The starting design is an 85-residue minibinder that lays a helix, two strands and a loop against a site made mostly of strands on its target, holo-[acyl-carrier-protein] synthase from Mycoplasmatota. Every complex described here is a computed model, and every binding outcome is a prediction drawn from those models.

Target sequence: MDDTIKRVFYRQSKSSRRKHMNGLGVDIVRISRFGNLILESKKYRKILSDPETEIFERLTKPERRMEFLAGRFAAKEAIFKALSKTGENFTFPEISVLGDATGALEVTFARETKLRVLVSISHSEENAVAVAVLN

Starting binder sequence: GIDLSRLSAEAETYEYTEVDKNGNISLFIKMIVTIYDADDKEIAKAEAPEKVDAGDNLSEKYDELADKVAEELEKVLEKYLEENN

The two are predicted to dock like this:
Amino acid sequence: MDDTIKRVFYRQSKSSRRKHMNGLGVDIVRISRFGNLILESKKYRKILSDPETEIFERLTKPERRMEFLAGRFAAKEAIFKALSKTGENFTFPEISVLGDATGALEVTFARETKLRVLVSISHSEENAVAVAVLN
Amino acid sequence: GIDLSRLSAEAETYEYTEVDKNGNISLFIKMIVTIYDADDKEIAKAEAPEKVDAGDNLSEKYDELADKVAEELEKVLEKYLEENN
């Protein structure tokens, strides 16, 4: 009985803190880098998932297509960095970054996983910036 | 927790020249990236210059600059998140 009480106290004191973030990635890309890709389906399909491609192909303005492609590329690079210590190896087409019903970005994977990733994408006039966090 | 759906960023690129003691002109490019939270509070910032030599591929220099700034920005942002969670 006395040994049990002492062991409990030592265990609790040794586990006083846990980190809530399991990975982080940031990526920055120039939007103009994608100008030569927006009309080449063999090339942009190497970046986009099938659901993302459906959205992309409905965009008509070149600047909107470049922004979308740059944003998704930056997001997937950031996600790759955030997942770097997990041992998971998703290709870019296996990752989907889509708006949910509220408009917030949701990350899903084509293969079953328990990984939960949060992402944000911002655009300036010249650059797309993405931040990804593994929960 | 952190609400990453409400972050925003600004990225700015500048070009400038410097003249050395012998009159040689050097071209530099510089990138500055700032991340803001949902209340427009600056939470991370990084910047770097990059020298551009004659004959350099400018597009490659911009890509190198973006990678350098992104790496620094990760370190700054990670520190901020650890300190505020």
């Amino acid at each position: 009985m006395d040994d049990t009480i002492k062991r409990v106290f030592y265990r609790q004191s040794k586990s006083s803190r846990r980190k809530h973030m399991n990975g982080l990635g940031v990526d920055i890309v120039r939007i103009s880098r994608f100008g030569n890709l927006i009309l080449e389906s063999k090339k942009y399909r190497k970046i986009l998932s099938d659901p993302e491609t459906e959205i992309f192909e409905r965009l008509t303005k070149p600047e909107r297509r470049m922004e979308f492609l740059a944003g998704r590329f930056a997001a997937k690079e950031a996600i790759f960095k955030a997942l770097s210590k997990t041992g998971e190896n998703f290709t870019f087409p296996e990752i989907s970054v889509l708006g949910d019903a509220t408009g917030a970005l949701e990350v899903t994977f084509a293969r079953e996983t328990k990984l939960r990733v949060l992402v944000s994408i911002s655009h300036s006039e010249e650059n797309a910036v993405a931040v990804a966090v593994l929960n | 927790g952190i609400d990453l759906s409400r972050l925003s960023a600004e990225a700015e690129t500048y070009e400038y020249t410097e003249v050395d003691k012998n009159g040689n002109i050097s071209l530099f490019i510089k990138m500055i990236v700032t991340i803001y939270d949902a209340d427009d509070k600056e939470i991370a910032k990084a910047e770097a210059p990059e020298k551009v030599d004659a004959g350099d591929n400018l597009s490659e220099k911009y890509d190198e600059l973006a990678d350098k700034v992104a790496e620094e920005l990760e370190k700054v942002l990670e520190k901020y998140l650890e300190e505020n969670n």

Along the binder's helix, Ala66, Val69, Ala70 and Leu73 cover target Val26 and Ile28, while Leu77, Glu78 and Leu81 meet a patch formed by target Met21, Leu24 and Val131. Binder Asp63 and Glu74 form salt bridges with target Arg30 and Lys81, respectively. Beside the helix, binder Leu4 and Ala9 make backbone hydrogen bonds to target Ser120 and Ser122. Each candidate adds replacements to the baseline, the best binder so far, and is compared with it.

Q: How would p.Ala66Phe + p.Glu74Tyr change the binder's engagement with the target?

A: It is predicted to weaken engagement greatly, so the baseline stays. Binder Phe66 reaches beyond target Ile28 to Val29, Arg30 and Asn127. Binder Tyr74 lies against target Leu24 and Val26, but lacks glutamate's salt bridge to Lys81 and hydrogen bond to the Val26 backbone. The binder shifts, and its Asp63 loses a salt bridge too. Two new rings may be too much bulk, though neither can be blamed separately.

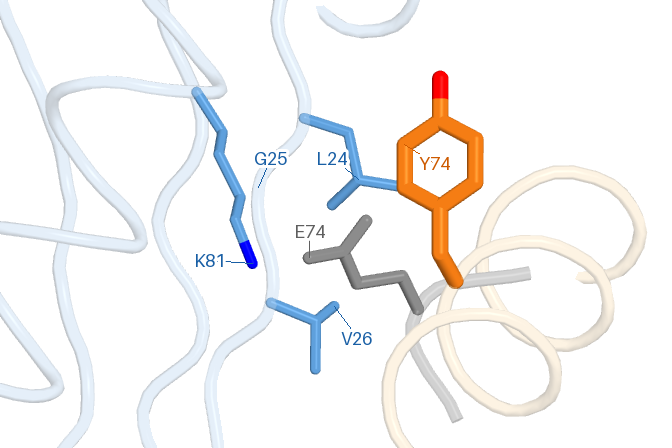
The p.Glu74Tyr site, with the old side chain in gray, the new one in orange, and target Leu24, Gly25, Val26 and Lys81 in blue. Here and below, any dashes link polar atoms that lie close in one sampled model; the text goes by what most predictions agree on, which may be fewer bonds.

Q: How would you describe the impact of p.Ala9Leu + p.Leu77Phe on binding?

A: Negative, according to the prediction, and neither replacement is kept. Binder Leu9 retains its backbone hydrogen bond and spreads across target residues 120–122 and 129–131, while binder Phe77 meets the same partners as leucine did. Elsewhere, binder Ala11 leaves target Asn127, and binder Ser59 loses a hydrogen bond to target Arg30. The added bulk may disturb the surrounding fit.

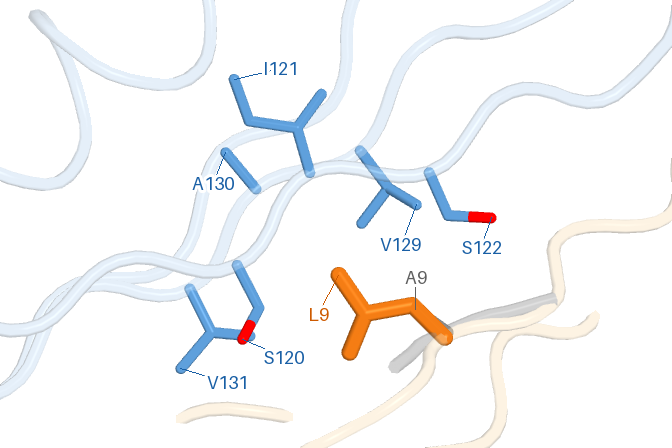
The p.Ala9Leu site beside target Ser120, Ser122, Val129 and Val131, with the old binder laid onto the new pose.

Q: What happens to binding in the p.Ala70Met variant?

A: Predicted binding falls sharply, and alanine stays. Binder Ala70 sits against target Val26 and Ile28, and methionine adds contact with Asp27. Binder Asp67 gains a salt bridge to target Arg11, but binder Val33 and Ala66 both lose target Ile28. A small side chain here probably lets its neighbours lie close to the target strand.

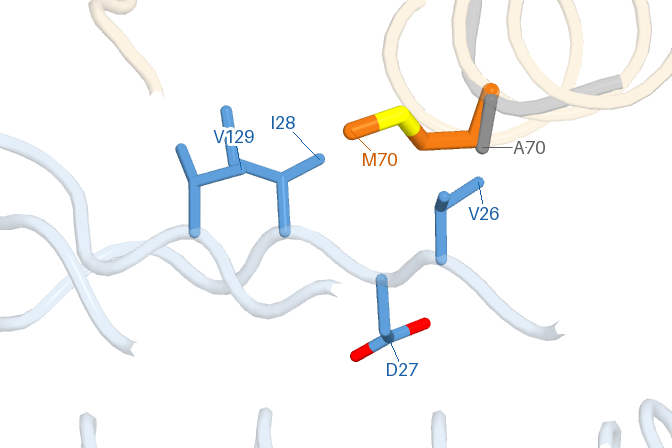
The p.Ala70Met site with target Val26, Asp27, Ile28 and Val129, the old binder superposed on the new pose.

Q: How would p.Ala66Arg + p.Leu81Phe change engagement with the target?

A: It strengthens modelled engagement, and this candidate becomes the baseline. Binder Arg66 keeps the contact with target Ile28, extends along Val29 and Arg30, and hydrogen-bonds to Asn127. Its flexible stem and polar tip plausibly suit this mixed surface, despite the nearby positive charge of target Arg30. Binder Phe81 offers target Met21 an aromatic face, often a good partner for methionine. The pair comes out ahead even though binder Val33 loses target Ile28 and binder Ser59 and Tyr62 lose target Arg30. This comparison cannot divide the credit.

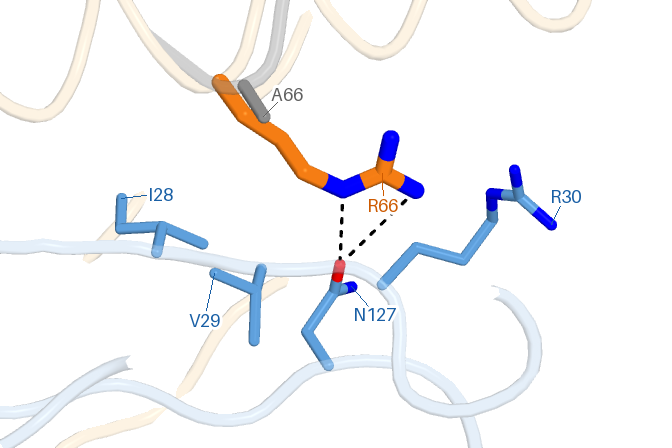
The p.Ala66Arg site with target Ile28, Val29, Arg30 and Asn127.

Q: How would you describe the impact of p.Glu74Ala + p.Glu78Leu?

A: Strongly negative for predicted binding, so the baseline holds. Binder Ala74 still touches target Val26 but gives up the hydrogen bond there, the Gly25 contact and the Lys81 salt bridge. Binder Leu78 meets target Met21, as glutamate did. The binder moves, and its Leu7 loses a backbone hydrogen bond to target Ser120. The lost polar contacts might matter, but the paired replacements leave the cause open.

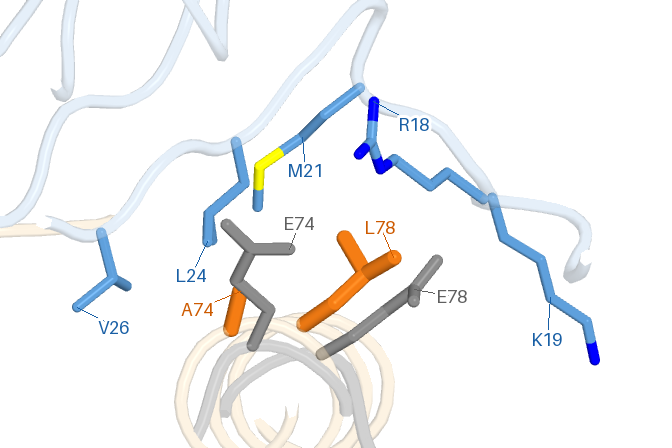
The p.Glu74Ala + p.Glu78Leu sites near target Met21, Leu24 and Val26, with the old binder laid onto the new pose.

Q: What happens to binding with p.Glu15Gln?

A: It is expected to go down, and glutamate is retained. Position 15 lies on the binder's first strand, where neither side chain makes lasting contact with the target. A negative charge disappears and the pose changes, but the contacts do not explain the loss.

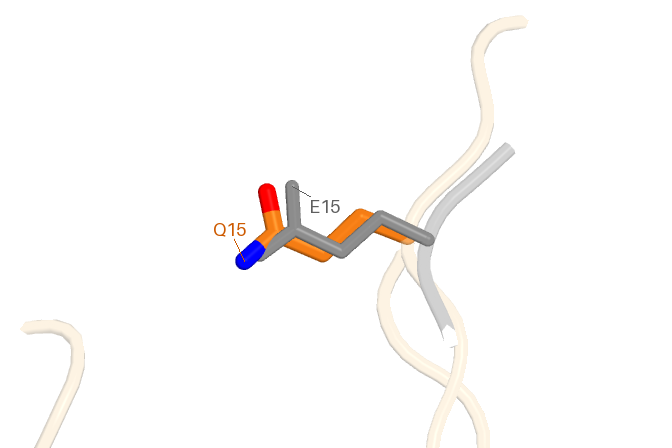
The p.Glu15Gln site, with no target residue near enough to draw.

Q: How would p.Glu74Ala alone change the binder's engagement?

A: It is predicted to strengthen engagement, and it joins the baseline. Binder Ala74 again keeps only target Val26, surrendering glutamate's hydrogen bond and salt bridge. As the binder resettles, its Leu7 loses the backbone bond to target Ser120 and its Glu82 reaches target Met21. Holding a charged group against a largely nonpolar strand may have cost more than its polar bonds repaid. The result also implicates p.Glu78Leu in the earlier pair's decline, at least in that setting.

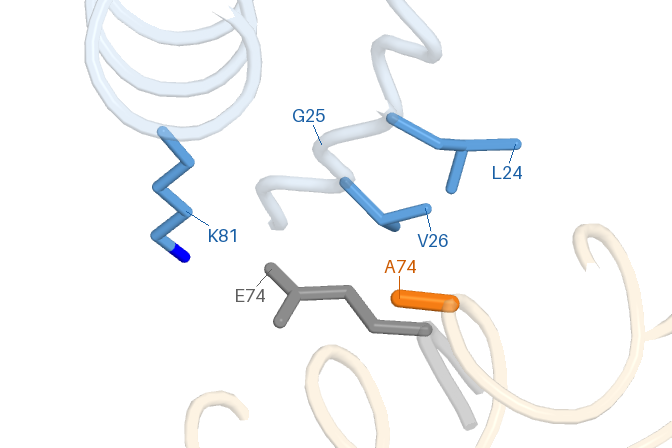
The p.Glu74Ala site with target Leu24, Gly25, Val26 and Lys81.

Q: What impact would p.Ser8Asn + p.Glu78Leu have on binding?

A: A negligible one in the models, so neither is adopted. Binder position 8 only grazes target Ser122 with either side chain. Binder Leu78 keeps the contact with target Met21, while binder Glu82 loses it. Leucine at 78 is therefore not always costly, though the contacts do not show why it is tolerated here.

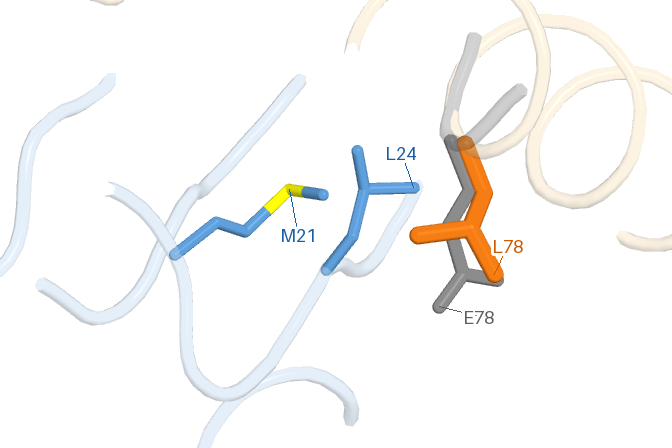
The p.Glu78Leu site with target Met21 and Leu24.

Q: What happens to binding in the p.Val76Ile + p.Glu78Leu variant?

A: Computed binding drops steeply, and the baseline stands. Binder position 76 has no persistent target contact before or after. In a shifted pose, binder Leu78 moves from target Met21 to Leu24, and binder Glu82 also leaves Met21, although binder Leu7 regains its backbone bond to target Ser120. A looser hold on target Met21 may contribute, but neither replacement is isolated.

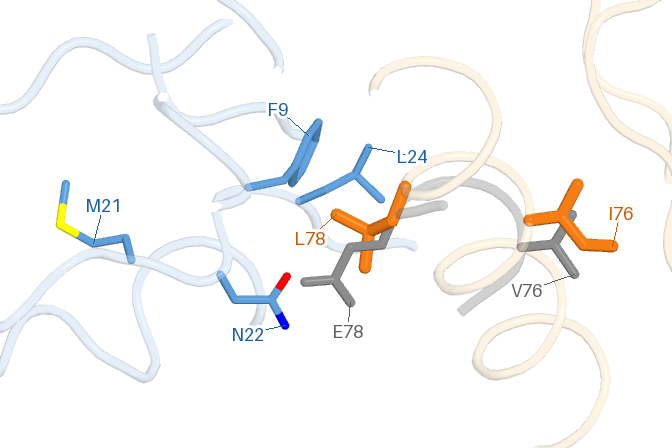
The p.Val76Ile + p.Glu78Leu sites with target Phe9, Met21, Asn22 and Leu24.

Q: How would p.Thr13Val change engagement with the target?

A: It greatly weakens predicted engagement, so threonine stays. On the binder's first strand, Thr13 brushes target Glu126, whereas valine brushes target Asn127. Exchanging a hydroxyl for a methyl may suit this polar edge poorly, but such faint contacts do not account for so large an effect.

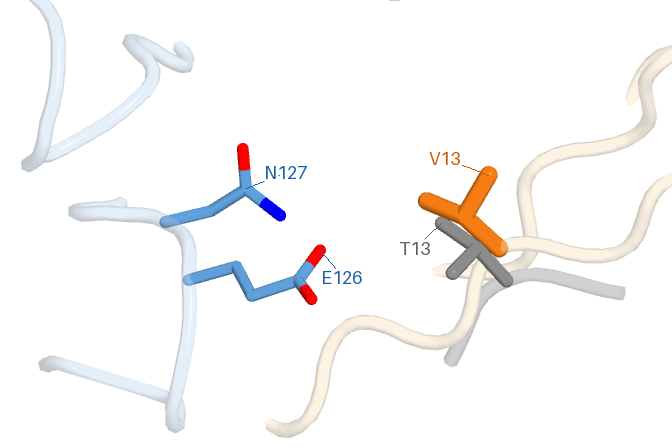
The p.Thr13Val site with target Glu126 and Asn127.

Q: How would you describe the impact of p.Phe81Leu on binding?

A: Negative, by prediction, and phenylalanine remains. Binder Phe81 rests on target Met21 and Leu24 in the baseline, while leucine finds no stable partner. The pose shifts, bringing binder Leu7 to target Val131 and binder Glu78 to target Leu24. However, binder Ile2 and Glu82 lose target Met21, and binder Leu4 loses target Val119. This reversal isolates position 81 and suggests that the ring anchors this end of the helix.

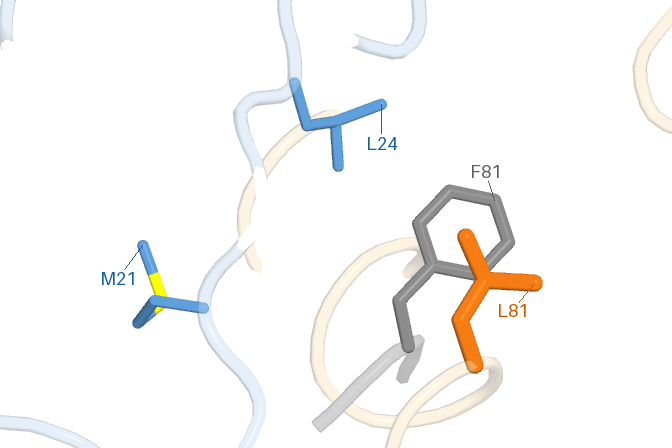
The p.Phe81Leu site with target Met21 and Leu24.

Q: What happens to binding with p.Leu7His?

A: It goes down in the models, so leucine is kept. Leu7, in the binder's loop, rests against target Ser120. Histidine only skims target Ser120 and Ser122, and the binder moves. The flatter, more polar side chain probably fills this space less well.

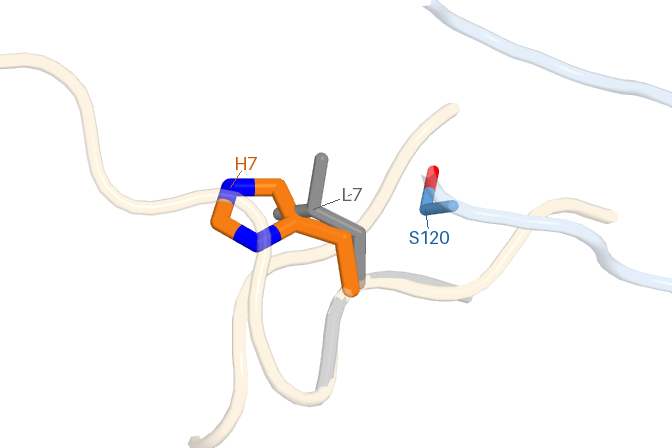
The p.Leu7His site with target Ser120.

Q: How would p.Ala70Phe + p.Glu82Gln change the binder's engagement?

A: It is predicted to weaken engagement severely, and the candidate is dropped. In the baseline, binder Ala70 faces target Val26 and Ile28, and binder Glu82 touches target Met21. The candidate cannot be placed reliably, so its contacts are unknown. Crowding at position 70 would agree with the methionine result, though p.Glu82Gln may also contribute.

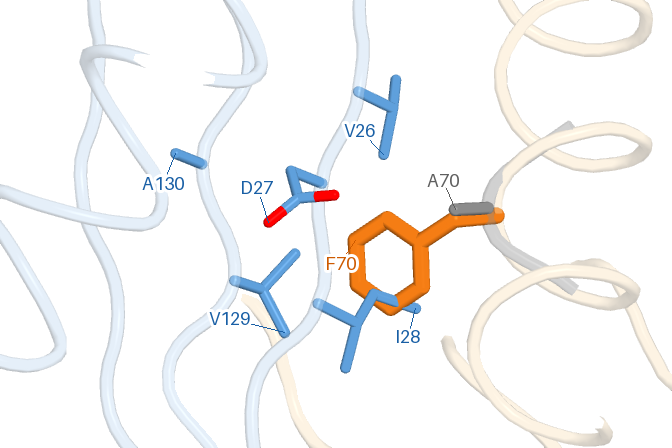
The p.Ala70Phe site near target Val26, Asp27, Ile28 and Val129, with the variant laid onto the baseline pose.

Q: What impact would p.Ala11Ile + p.Ser59Glu have?

A: A negative one on expected binding, leaving the baseline in place. Binder Ile11 adds target Ser124 and Val129 to alanine's contact with Asn127. Binder Glu59 forms a salt bridge with target Arg30, which serine hardly reached. Both look attractive locally, yet the pose shifts, and the new contacts do not explain the decline.

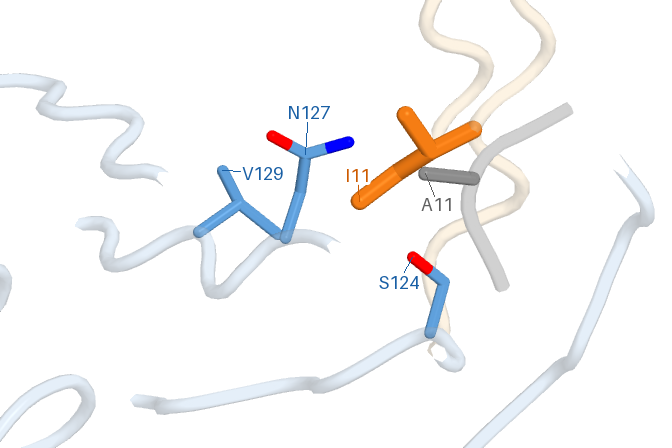
The p.Ala11Ile site with target Ser124, Asn127 and Val129.

Q: What happens to binding in the p.Ala11Ile + p.Glu15Gln variant?

A: It is predicted to fall, and neither replacement is carried forward. Binder Ile11 keeps target Asn127 and gains Val129, while binder Gln15 stays off the interface. In the altered pose, binder Ala70 gains target Asp27, but binder Ala9 and Glu82 lose target Val129 and Met21, respectively. Isoleucine may displace its strand neighbour, though p.Glu15Gln was unfavorable alone on an earlier baseline and could be responsible.

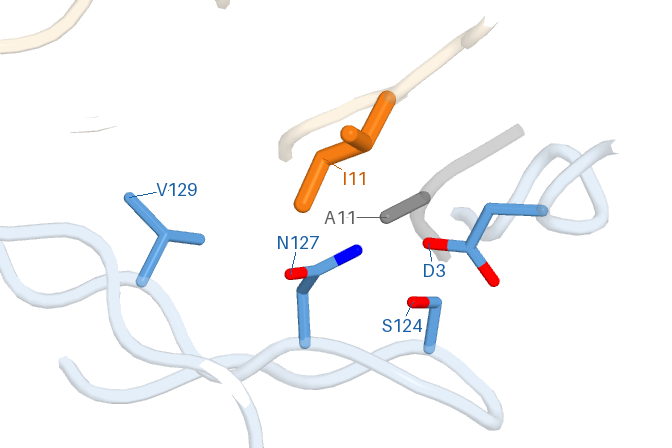
The p.Ala11Ile site with target Asp3, Ser124, Asn127 and Val129.

Q: How would p.Ser8Thr change engagement with the target?

A: It leaves modelled engagement about the same, so serine stays. Both side chains make only glancing contact with target Ser122, which probably gives the extra methyl little to do. Binder Glu82 loses target Met21 without evident cost.

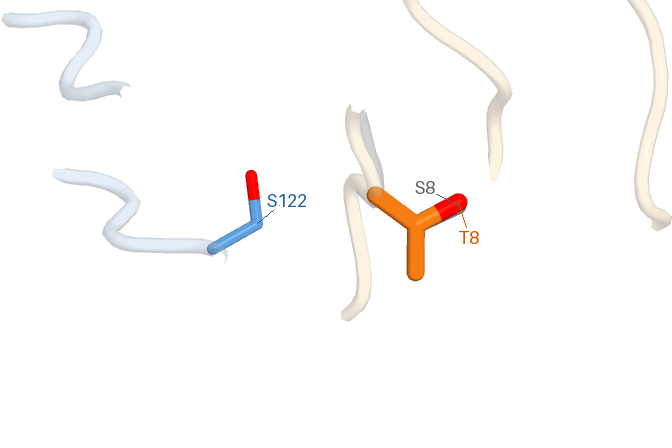
The p.Ser8Thr site with target Ser122.

Q: How would you describe the impact of p.Met31Leu on binding?

A: Negligible, as computed, and the baseline is unchanged. From the binder's second strand, methionine and leucine alike scarcely reach target Asn127. One nonpolar side chain apparently substitutes for the other at this margin.

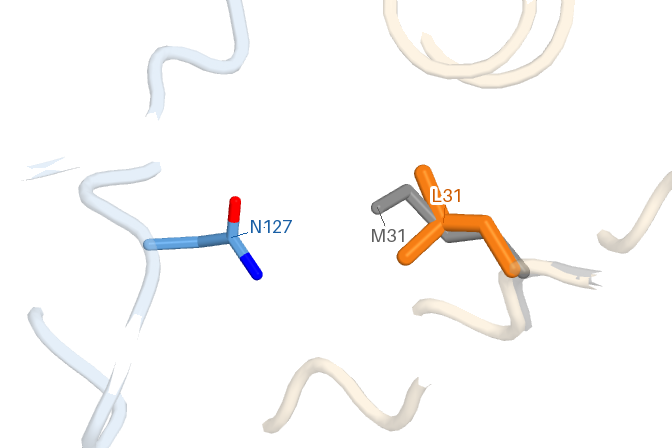
The p.Met31Leu site with target Asn127.

Q: What happens to binding with p.Thr17Gln?

A: It is expected to stay roughly put, and the replacement is not kept. Neither residue at this position on the binder's first strand holds a target contact, consistent with a neutral exchange of polar side chains.

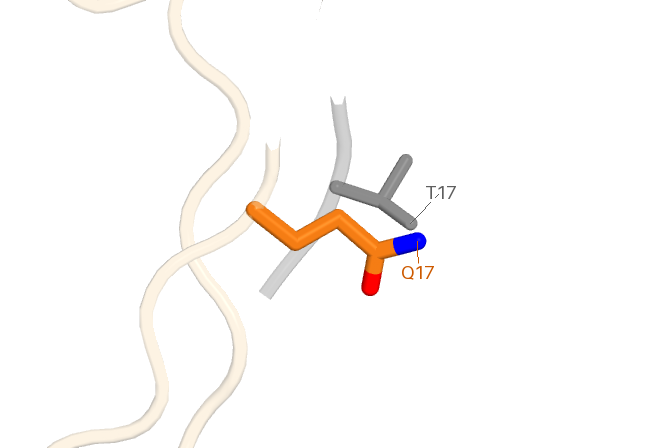
The p.Thr17Gln site, with the old binder laid onto the new pose and no target residue close enough to show.

The best design overall carries p.Ala66Arg + p.Glu74Ala + p.Leu81Phe. It is predicted to bind better than the starting design, and its interface is modelled with confidence.

Final binder sequence: GIDLSRLSAEAETYEYTEVDKNGNISLFIKMIVTIYDADDKEIAKAEAPEKVDAGDNLSEKYDELRDKVAEELAKVLEKYFEENN

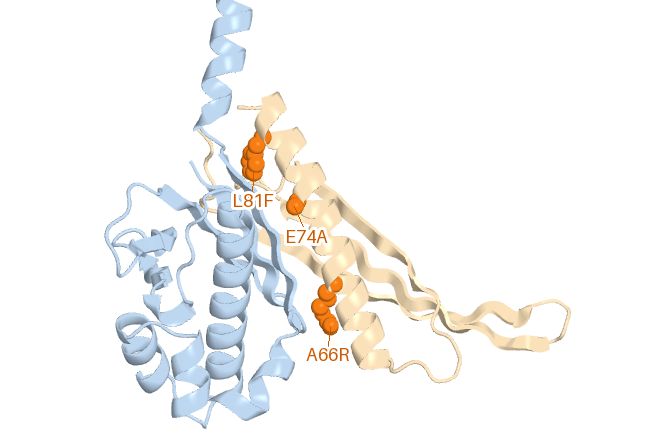
The whole final complex, with the target pale blue, the binder pale orange, and the side chains from p.Ala66Arg + p.Glu74Ala + p.Leu81Phe as orange spheres.

Against this target, the predictions favor a helix with a close-fitting nonpolar face. Binder Val69, Leu73 and Leu77 cover target Ile28, Val26 and Leu24, with alanine preferred at binder positions 70 and 74. Larger side chains fit at the ends of this face: phenylalanine at 81 against target Met21 and Leu24, and arginine at 66 reaching target Asn127, although the arginine's own contribution is untested. Alongside, binder Ile2, Leu4 and Leu7 supply nonpolar packing, Ala9 makes a backbone hydrogen bond to target Ser122, and binder Ala11 meets target Asn127.

The predictions argue against bulk at binder position 70, histidine at 7 and a return to leucine at 81. Less certainly, since they come only in pairs, they disfavor larger residues at 9 and 11, aromatic rings at 66, 74 and 77, and leucine at 78. They also favor keeping binder Thr13 and Glu15 despite little or no target contact, while modest changes at 8, 17 and 31 make little predicted difference.